User: How does a binder grip a sheet where greasy side chains lie beside an arginine and an acidic loop? My target is a fibronectin type-III domain of human receptor-type tyrosine-protein phosphatase beta.

Target: EPERCNFTLAESKASSHSVSIQWRILGSPCNFSLIYSSDTLGAALCPTFRIDNTTYGCNLQDLQAGTIYNFRIISLDEERTVVLQTDPL

Starting minibinder: NKAAKVFKKAFKMLKNESAQKVLEMVNKELPDEKSQKEFLKEGGKMLRKMKGKSKKQERLAKRFEKLAKREDISPAENVAEALVLLQFFMQQ

Modelled complex:
């Protein structure tokens, strides 16, 4: 396909038990998924939701405090990694 | 050989099931890192042999092979990424 899906990280926030990540599509629309993991969690998928025509997000709850999580935002053509640490209790 | 069988099952399941459910099946069948790496290697081989040899199919096969060789990320995480990519490919 000649058109490529491109995106940029828009926002990342963490609390003690939650994470919010948002990204913006810069080119052609495409499908995204977000995978996250930690030392104690193998790999899981975060449901994505659309905020507006170009902005998507993922919100996670019930995470462990003071924990490093690795997030990968994945499309067919691109991936981006975001590392966030939740706040300690 | 078990990894190839599990990949064929995962490929078939992705037609009707969510990627999360397929990931749970793969993790149950292939719980160790060695078998997870073999899953990625066998998946790449099967993708290269599929009819139609499109540029997207070739890129997907290359990404599977790259995931099989990554040492900075766990094989389990790489399997999850591979399943997501496969689902994206199938949704076209």
């Amino acid at each position: 396909e000649p058109e490529r899906c491109n995106f940029t990280l828009a926002e990342s926030k963490a609390s003690s038990h939650s994470v919010s990540i948002q990204w913006r599509i810069l080119g052609s629309p495409c499908n995204f998924s977000l995978i996250y993991s930690s030392d104690t969690l193998g790999a899981a998928l975060c449901p994505t939701f659309r905020i507006d025509n170009t902005t998507y997000g993922c919100n996670l709850q019930d995470l462990q405090a003071g924990t490093i999580y690795n997030f990968r935002i994945i499309s067919l053509d691109e991936e981006r990694t975001v590392v966030l640490q939740t706040d300690p209790l | 050989n078990k990894a190839a069988k599990v990949f064929k099952k995962a490929f078939k399941m992705l037609k009707n099931e969510s990627a999360q459910k397929v990931l749970e099946m793969v993790n149950k069948e292939l719980p160790d890192e060695k078998s997870q790496k073999e899953f990625l290697k066998e998946g790449g081989k099967m993708l290269r042999k599929m009819k139609g040899k499109s540029k997207k199919q070739e890129r997907l096969a290359k990404r599977f092979e790259k995931l099989a060789k990554r040492e900075d990320i766990s094989p389990a995480e790489n399997v999850a990424e591979a399943l997501v990519l496969l689902q994206f490919f199938m949704q076209q």

Model: It has to cover nonpolar surface while accommodating the neighbouring charges. Binder helix 5 lies across target I35 and I74, helix 4 faces the acidic loop, and helix 2 reaches target L45. Every structure and outcome here is computed, with nothing measured. Each round is compared with the baseline, the best design so far.

User: Real talk, is I73V bad news for binding?

Model: No, the prediction is neutral. This binder loop residue rests against target R72 as either isoleucine or valine, so the extra carbon seems dispensable. The baseline stays.

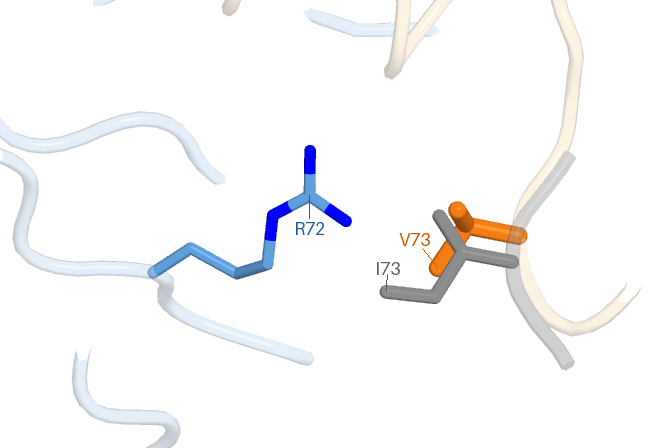
I73V beside target R72, with the old side chain gray, the new one orange and target residues blue. Each close-up shows one of several predicted models, with close polar atoms joined by dashes; the text goes by what most predictions agree on, which may be fewer bonds.

User: Does R63D weaken binding?

Model: No, predicted binding looks unaffected. On helix 4, arginine forms a salt bridge with target E79 and hydrogen bonds to the S75 and L76 backbone. Aspartate has no stable contact, but new packing elsewhere may compensate. The baseline keeps R63.

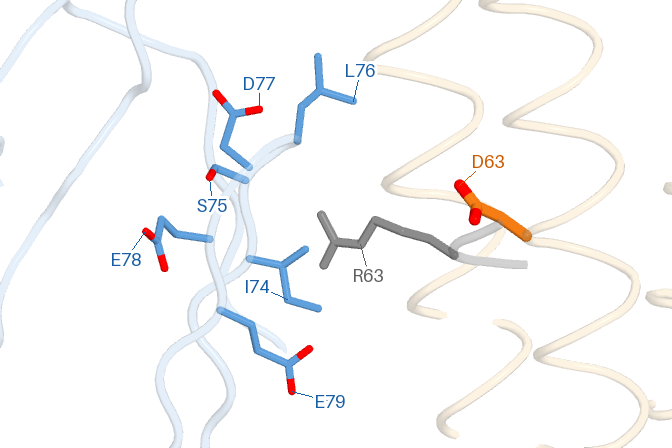
R63D beside target residues I74 to E79.

User: Does A80L make the binder stick better?

Model: Yes, predicted binding improves greatly. Alanine on helix 5 touches only target I35, whereas leucine also reaches A43 and A44. It probably shields more of this nonpolar patch from water. A80L joins the baseline.

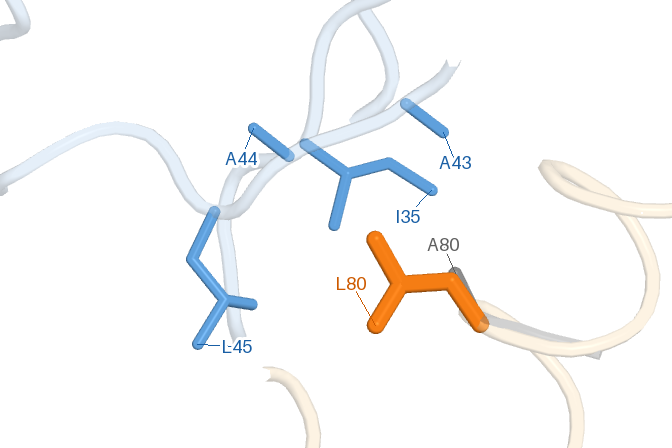
A80L with target I35, A43, A44 and L45.

User: Is complex formation favoured or disfavoured by I73E with F88H?

Model: Disfavoured, in the model. Binder E73 lets go of target R72, which also loses its salt bridge to binder E77. On helix 5, histidine gains a hydrogen bond to target S33 but gives up phenylalanine's contact with S75 and L76. Either substitution could be responsible, and neither is kept.

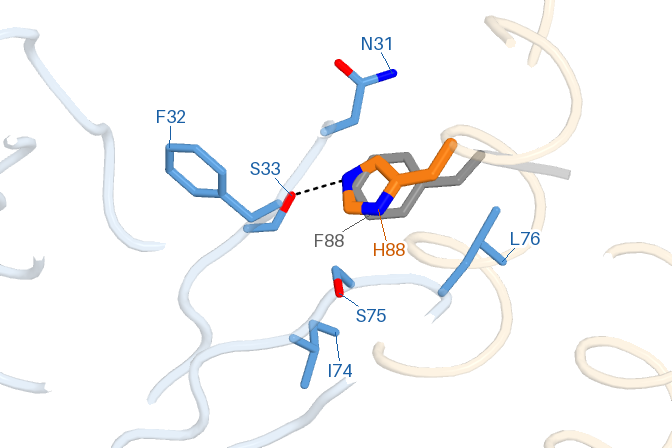
F88H with target N31 to S33 and I74 to L76.

User: What does L80F do to affinity?

Model: It lowers predicted affinity. The ring keeps leucine's partners and adds target L45, but binder Q20 loses its packing and backbone hydrogen bond there. The larger side chain may crowd it out. L80 stays.

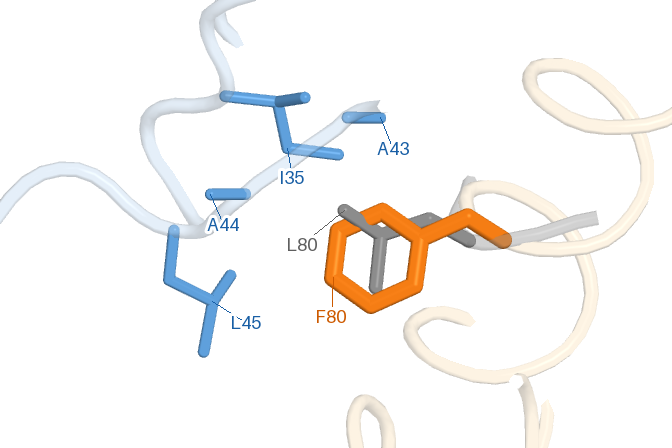
L80F with target I35 and A43 to L45.

User: Is Q20F bad news for binding?

Model: Yes, predicted binding suffers badly. Glutamine on helix 2 lies against target A44 and L45 and hydrogen bonds to the L45 backbone. Phenylalanine cannot make that bond and only grazes target A43, suggesting that this strand needs a polar partner. Q20 stays.

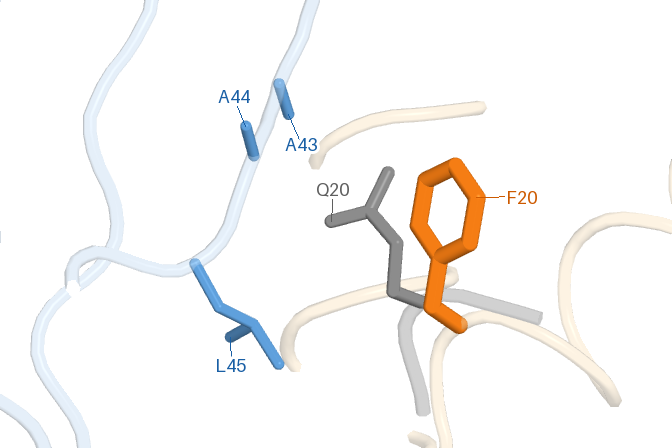
Q20F with target A43, A44 and L45.

User: Does L80R weaken binding?

Model: Yes, severely, according to the prediction. No reliable arrangement of the complex emerges, so arginine's contacts are unknown. Burying a charge where leucine meets target I35, A43 and A44 is probably costly. The substitution is dropped.

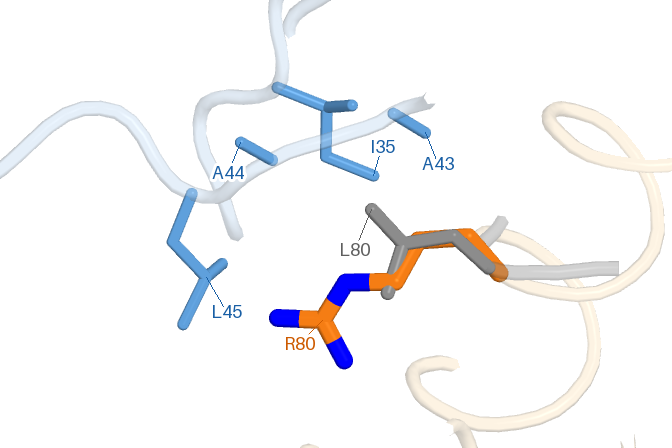
L80R with target I35 and A43 to L45.

User: Does L80I give a tighter hold on the target?

Model: No, predicted binding is far worse. Isoleucine touches leucine's partners plus target L45, while binder Q20 and I73 lose their packing. Branching next to the backbone may fit this helix position poorly, though the contacts hardly explain so large a loss. L80 remains.

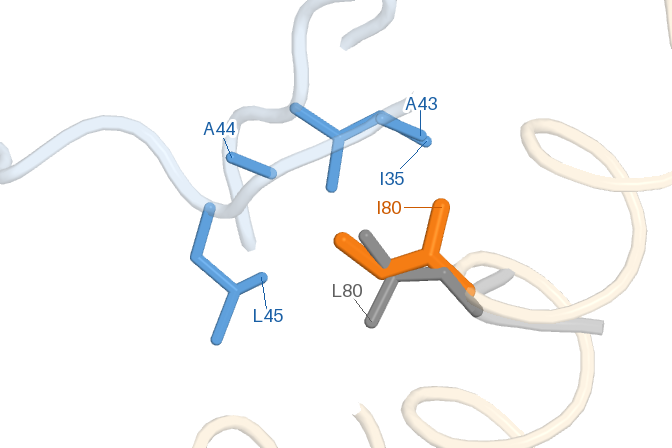
L80I with target I35 and A43 to L45.

User: Do R63F and I73W together favour or disfavour the complex?

Model: They are predicted to disfavour it. Binder F63 trades arginine's hydrogen bonds and salt bridge for contact with target L76. Binder W73 spreads beyond target R72 to N70 and T81, while binder E77 loses its salt bridge. The added packing may not repay the lost polar contacts. Neither is kept.

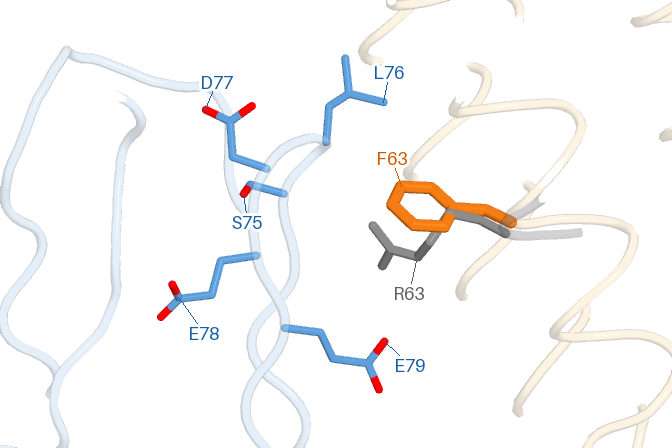
R63F beside target residues S75 to E79.

User: What do L23M and V84Y together do to affinity?

Model: They sharply lower predicted affinity. In the baseline, L23 on helix 2 just brushes target A43, and V84 on helix 5 sits against target I74. The variant cannot be placed reliably, so contacts cannot separate the two effects. Both are dropped.

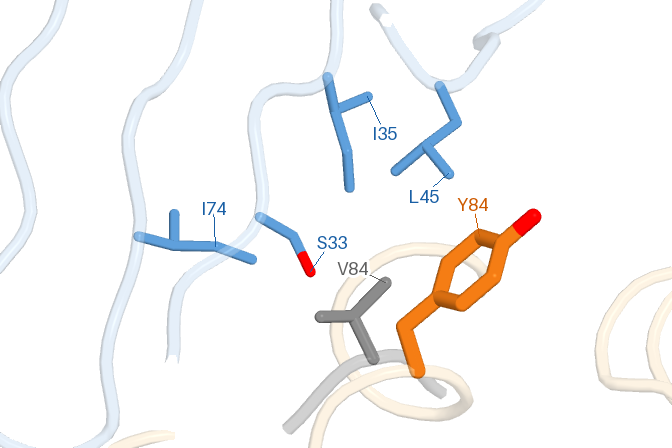
V84Y with target S33, I35, L45 and I74.

User: Real talk, is E81F with V84Y bad news?

Model: Yes, predicted binding suffers greatly, again without a trustworthy complex. On helix 5, E81 pairs with target R72 and, like binder V84, touches target I74. Two rings a turn apart may be too bulky there. The baseline stands.

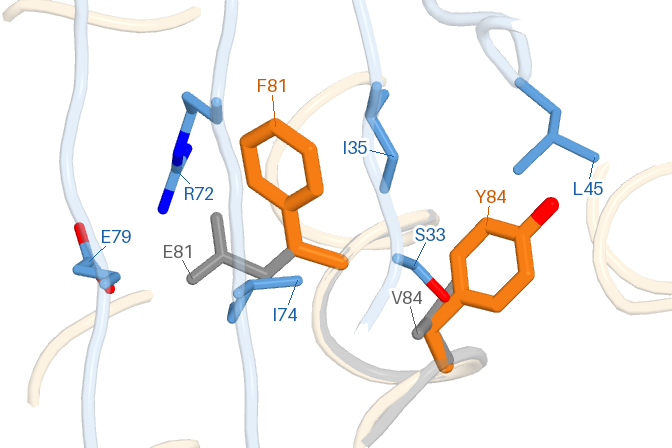
E81F and V84Y with target I35, R72, I74 and E79.

User: Does L85K weaken binding?

Model: No, it strengthens predicted binding. Leucine on helix 5 touches target I74 and S75, while lysine lies against L76. Its positive charge may suit the acidic loop nearby, though it shows no salt bridge in this round. Binder L23, E77 and L80 also gain packing, while R59 loses its bridge to target D77. L85K joins the baseline.

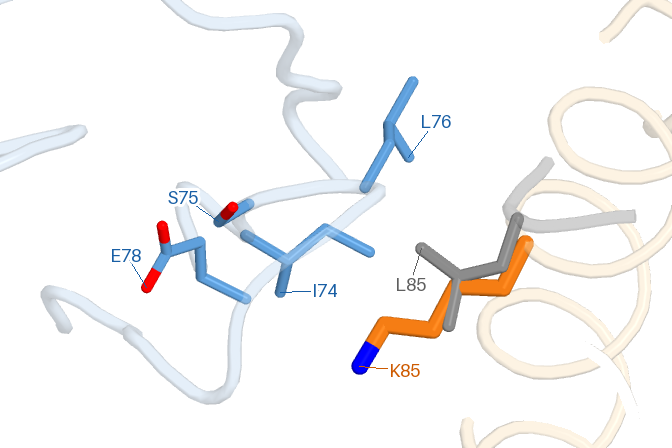
L85K with target I74, S75, L76 and E78.

User: Does E81M help the binder stick?

Model: No, predicted binding stays roughly where it was. Glutamate in this baseline touches only target I74, and methionine keeps that contact while adding R72. The negative charge therefore seems optional. The baseline retains E81.

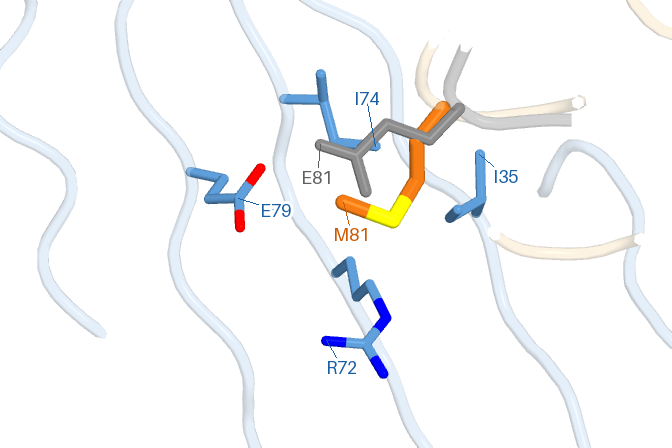
E81M with target I35, R72, I74 and E79.

User: Is complex formation favoured or disfavoured by E81Y with K85I?

Model: Strongly disfavoured, in the model. Tyrosine keeps target I74 and adds T81, and isoleucine touches target L76 as lysine does. These contacts don't explain the drop, though the ring's bulk or the loss of lysine's charge might. Neither is kept.

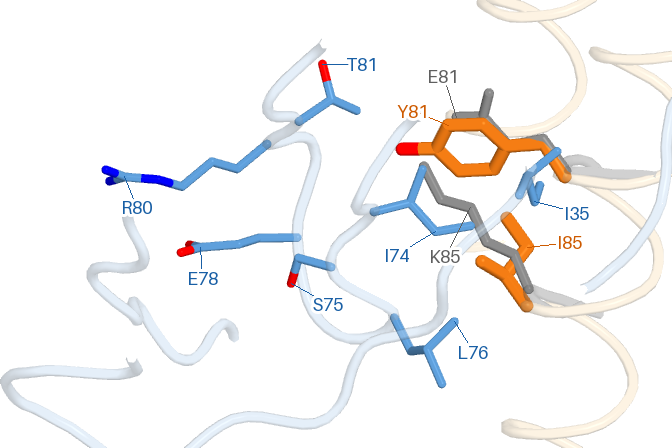
E81Y and K85I with target I74, L76, E78 and T81.

User: What does V84Y alone do to affinity?

Model: It lowers predicted affinity a great deal. Valine here touches target L45 and L76, whereas tyrosine meets S33 and I35. The binder shifts, and its Q20 loses the backbone hydrogen bond. Tyrosine seems too large, which could also account for both earlier pairs containing it. V84 stays.

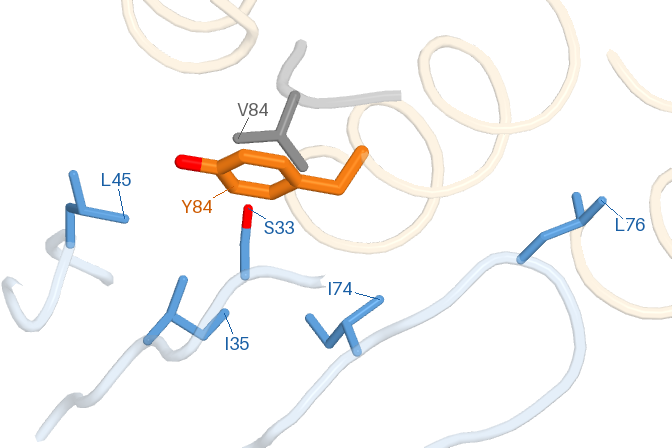
V84Y with target S33, I35, L45, I74 and L76.

User: Is E81I bad news for binding?

Model: Yes, predicted binding suffers. Both side chains touch target I74, but binder E77 loses contact with target I35. Since methionine is tolerated, this position may prefer a flexible chain without early branching. E81 stays.

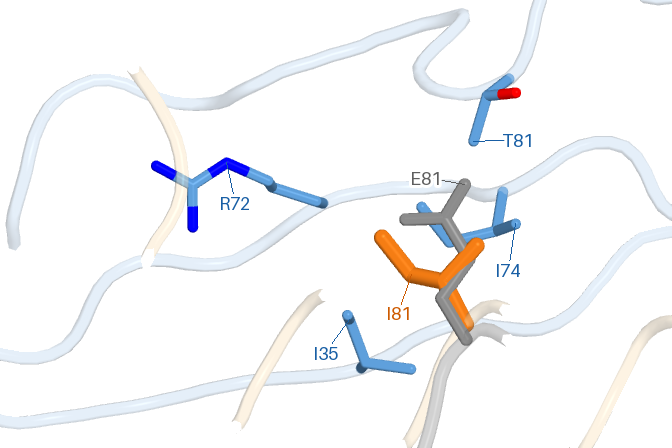
E81I with target I35, R72, I74 and T81.

User: Does F11M with E33A weaken binding?

Model: No, the pair strengthens predicted binding. These binder positions, on helices 1 and 3, make no lasting target contact before or after. Elsewhere, binder Q20 regains packing with target L45 and binder R59 its bridge to target D77, while binder E77 and L80 lose some packing. The effect is presumably indirect and cannot be assigned to either substitution. Both join the baseline.

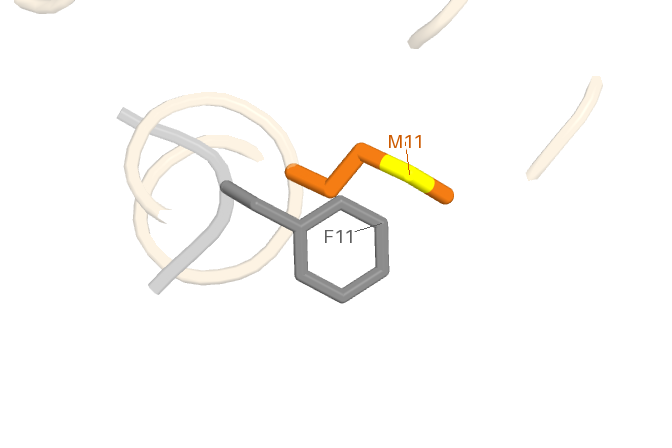
F11M, with no target residue near enough to draw.

User: Does F88H alone make the binder stick better?

Model: No, it makes predicted binding worse. Histidine keeps target N31 and L76 and hydrogen bonds to D77, but loses F32 and S75. Binder R59 also loses its salt bridge. As in the earlier pair, a new hydrogen bond seems a poor exchange for phenylalanine's broader packing. F88 stays.

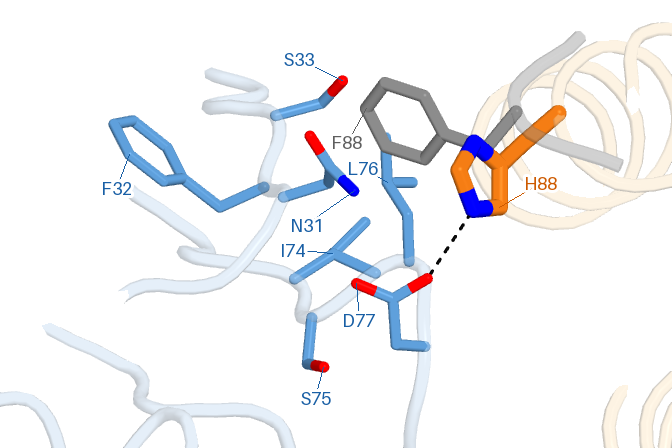
F88H with target N31 to S33 and I74 to D77.

User: Which design comes out best overall?

Model: The one carrying F11M, E33A, A80L and L85K, which is predicted to bind far better than the start.

Final sequence: NKAAKVFKKAMKMLKNESAQKVLEMVNKELPDAKSQKEFLKEGGKMLRKMKGKSKKQERLAKRFEKLAKREDISPAENVLEALVKLQFFMQQ

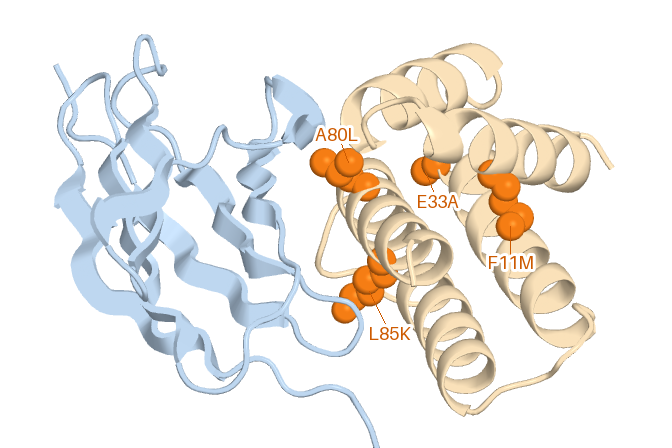
The final complex, with the target pale blue, the binder pale orange and the substituted side chains as orange spheres.

User: So what does this target want from a binder?

Model: The predictions favour a closely fitted nonpolar face on helix 5: leucine at 80 over target I35, A43 and A44, a compact valine at 84 near target I74, and phenylalanine at 88 spanning target N31, F32, S75 and L76.

Around that face they favour polar partners. Binder Q20 hydrogen bonds to the target L45 backbone, and binder E77 pairs with target R72, though E77 is never substituted. In the final model, binder K85 bonds to the backbone of target S75, L76 and E78 and forms a salt bridge with E79. Binder position 81 accepts flexible glutamate or methionine, while 63 tolerates aspartate and 73 valine.

The predictions argue against replacing binder L80 with arginine, isoleucine or phenylalanine, and against tyrosine at 84, phenylalanine at 20, isoleucine at 81 and histidine at 88. Side-chain shape appears to matter more here than simply touching more of the target.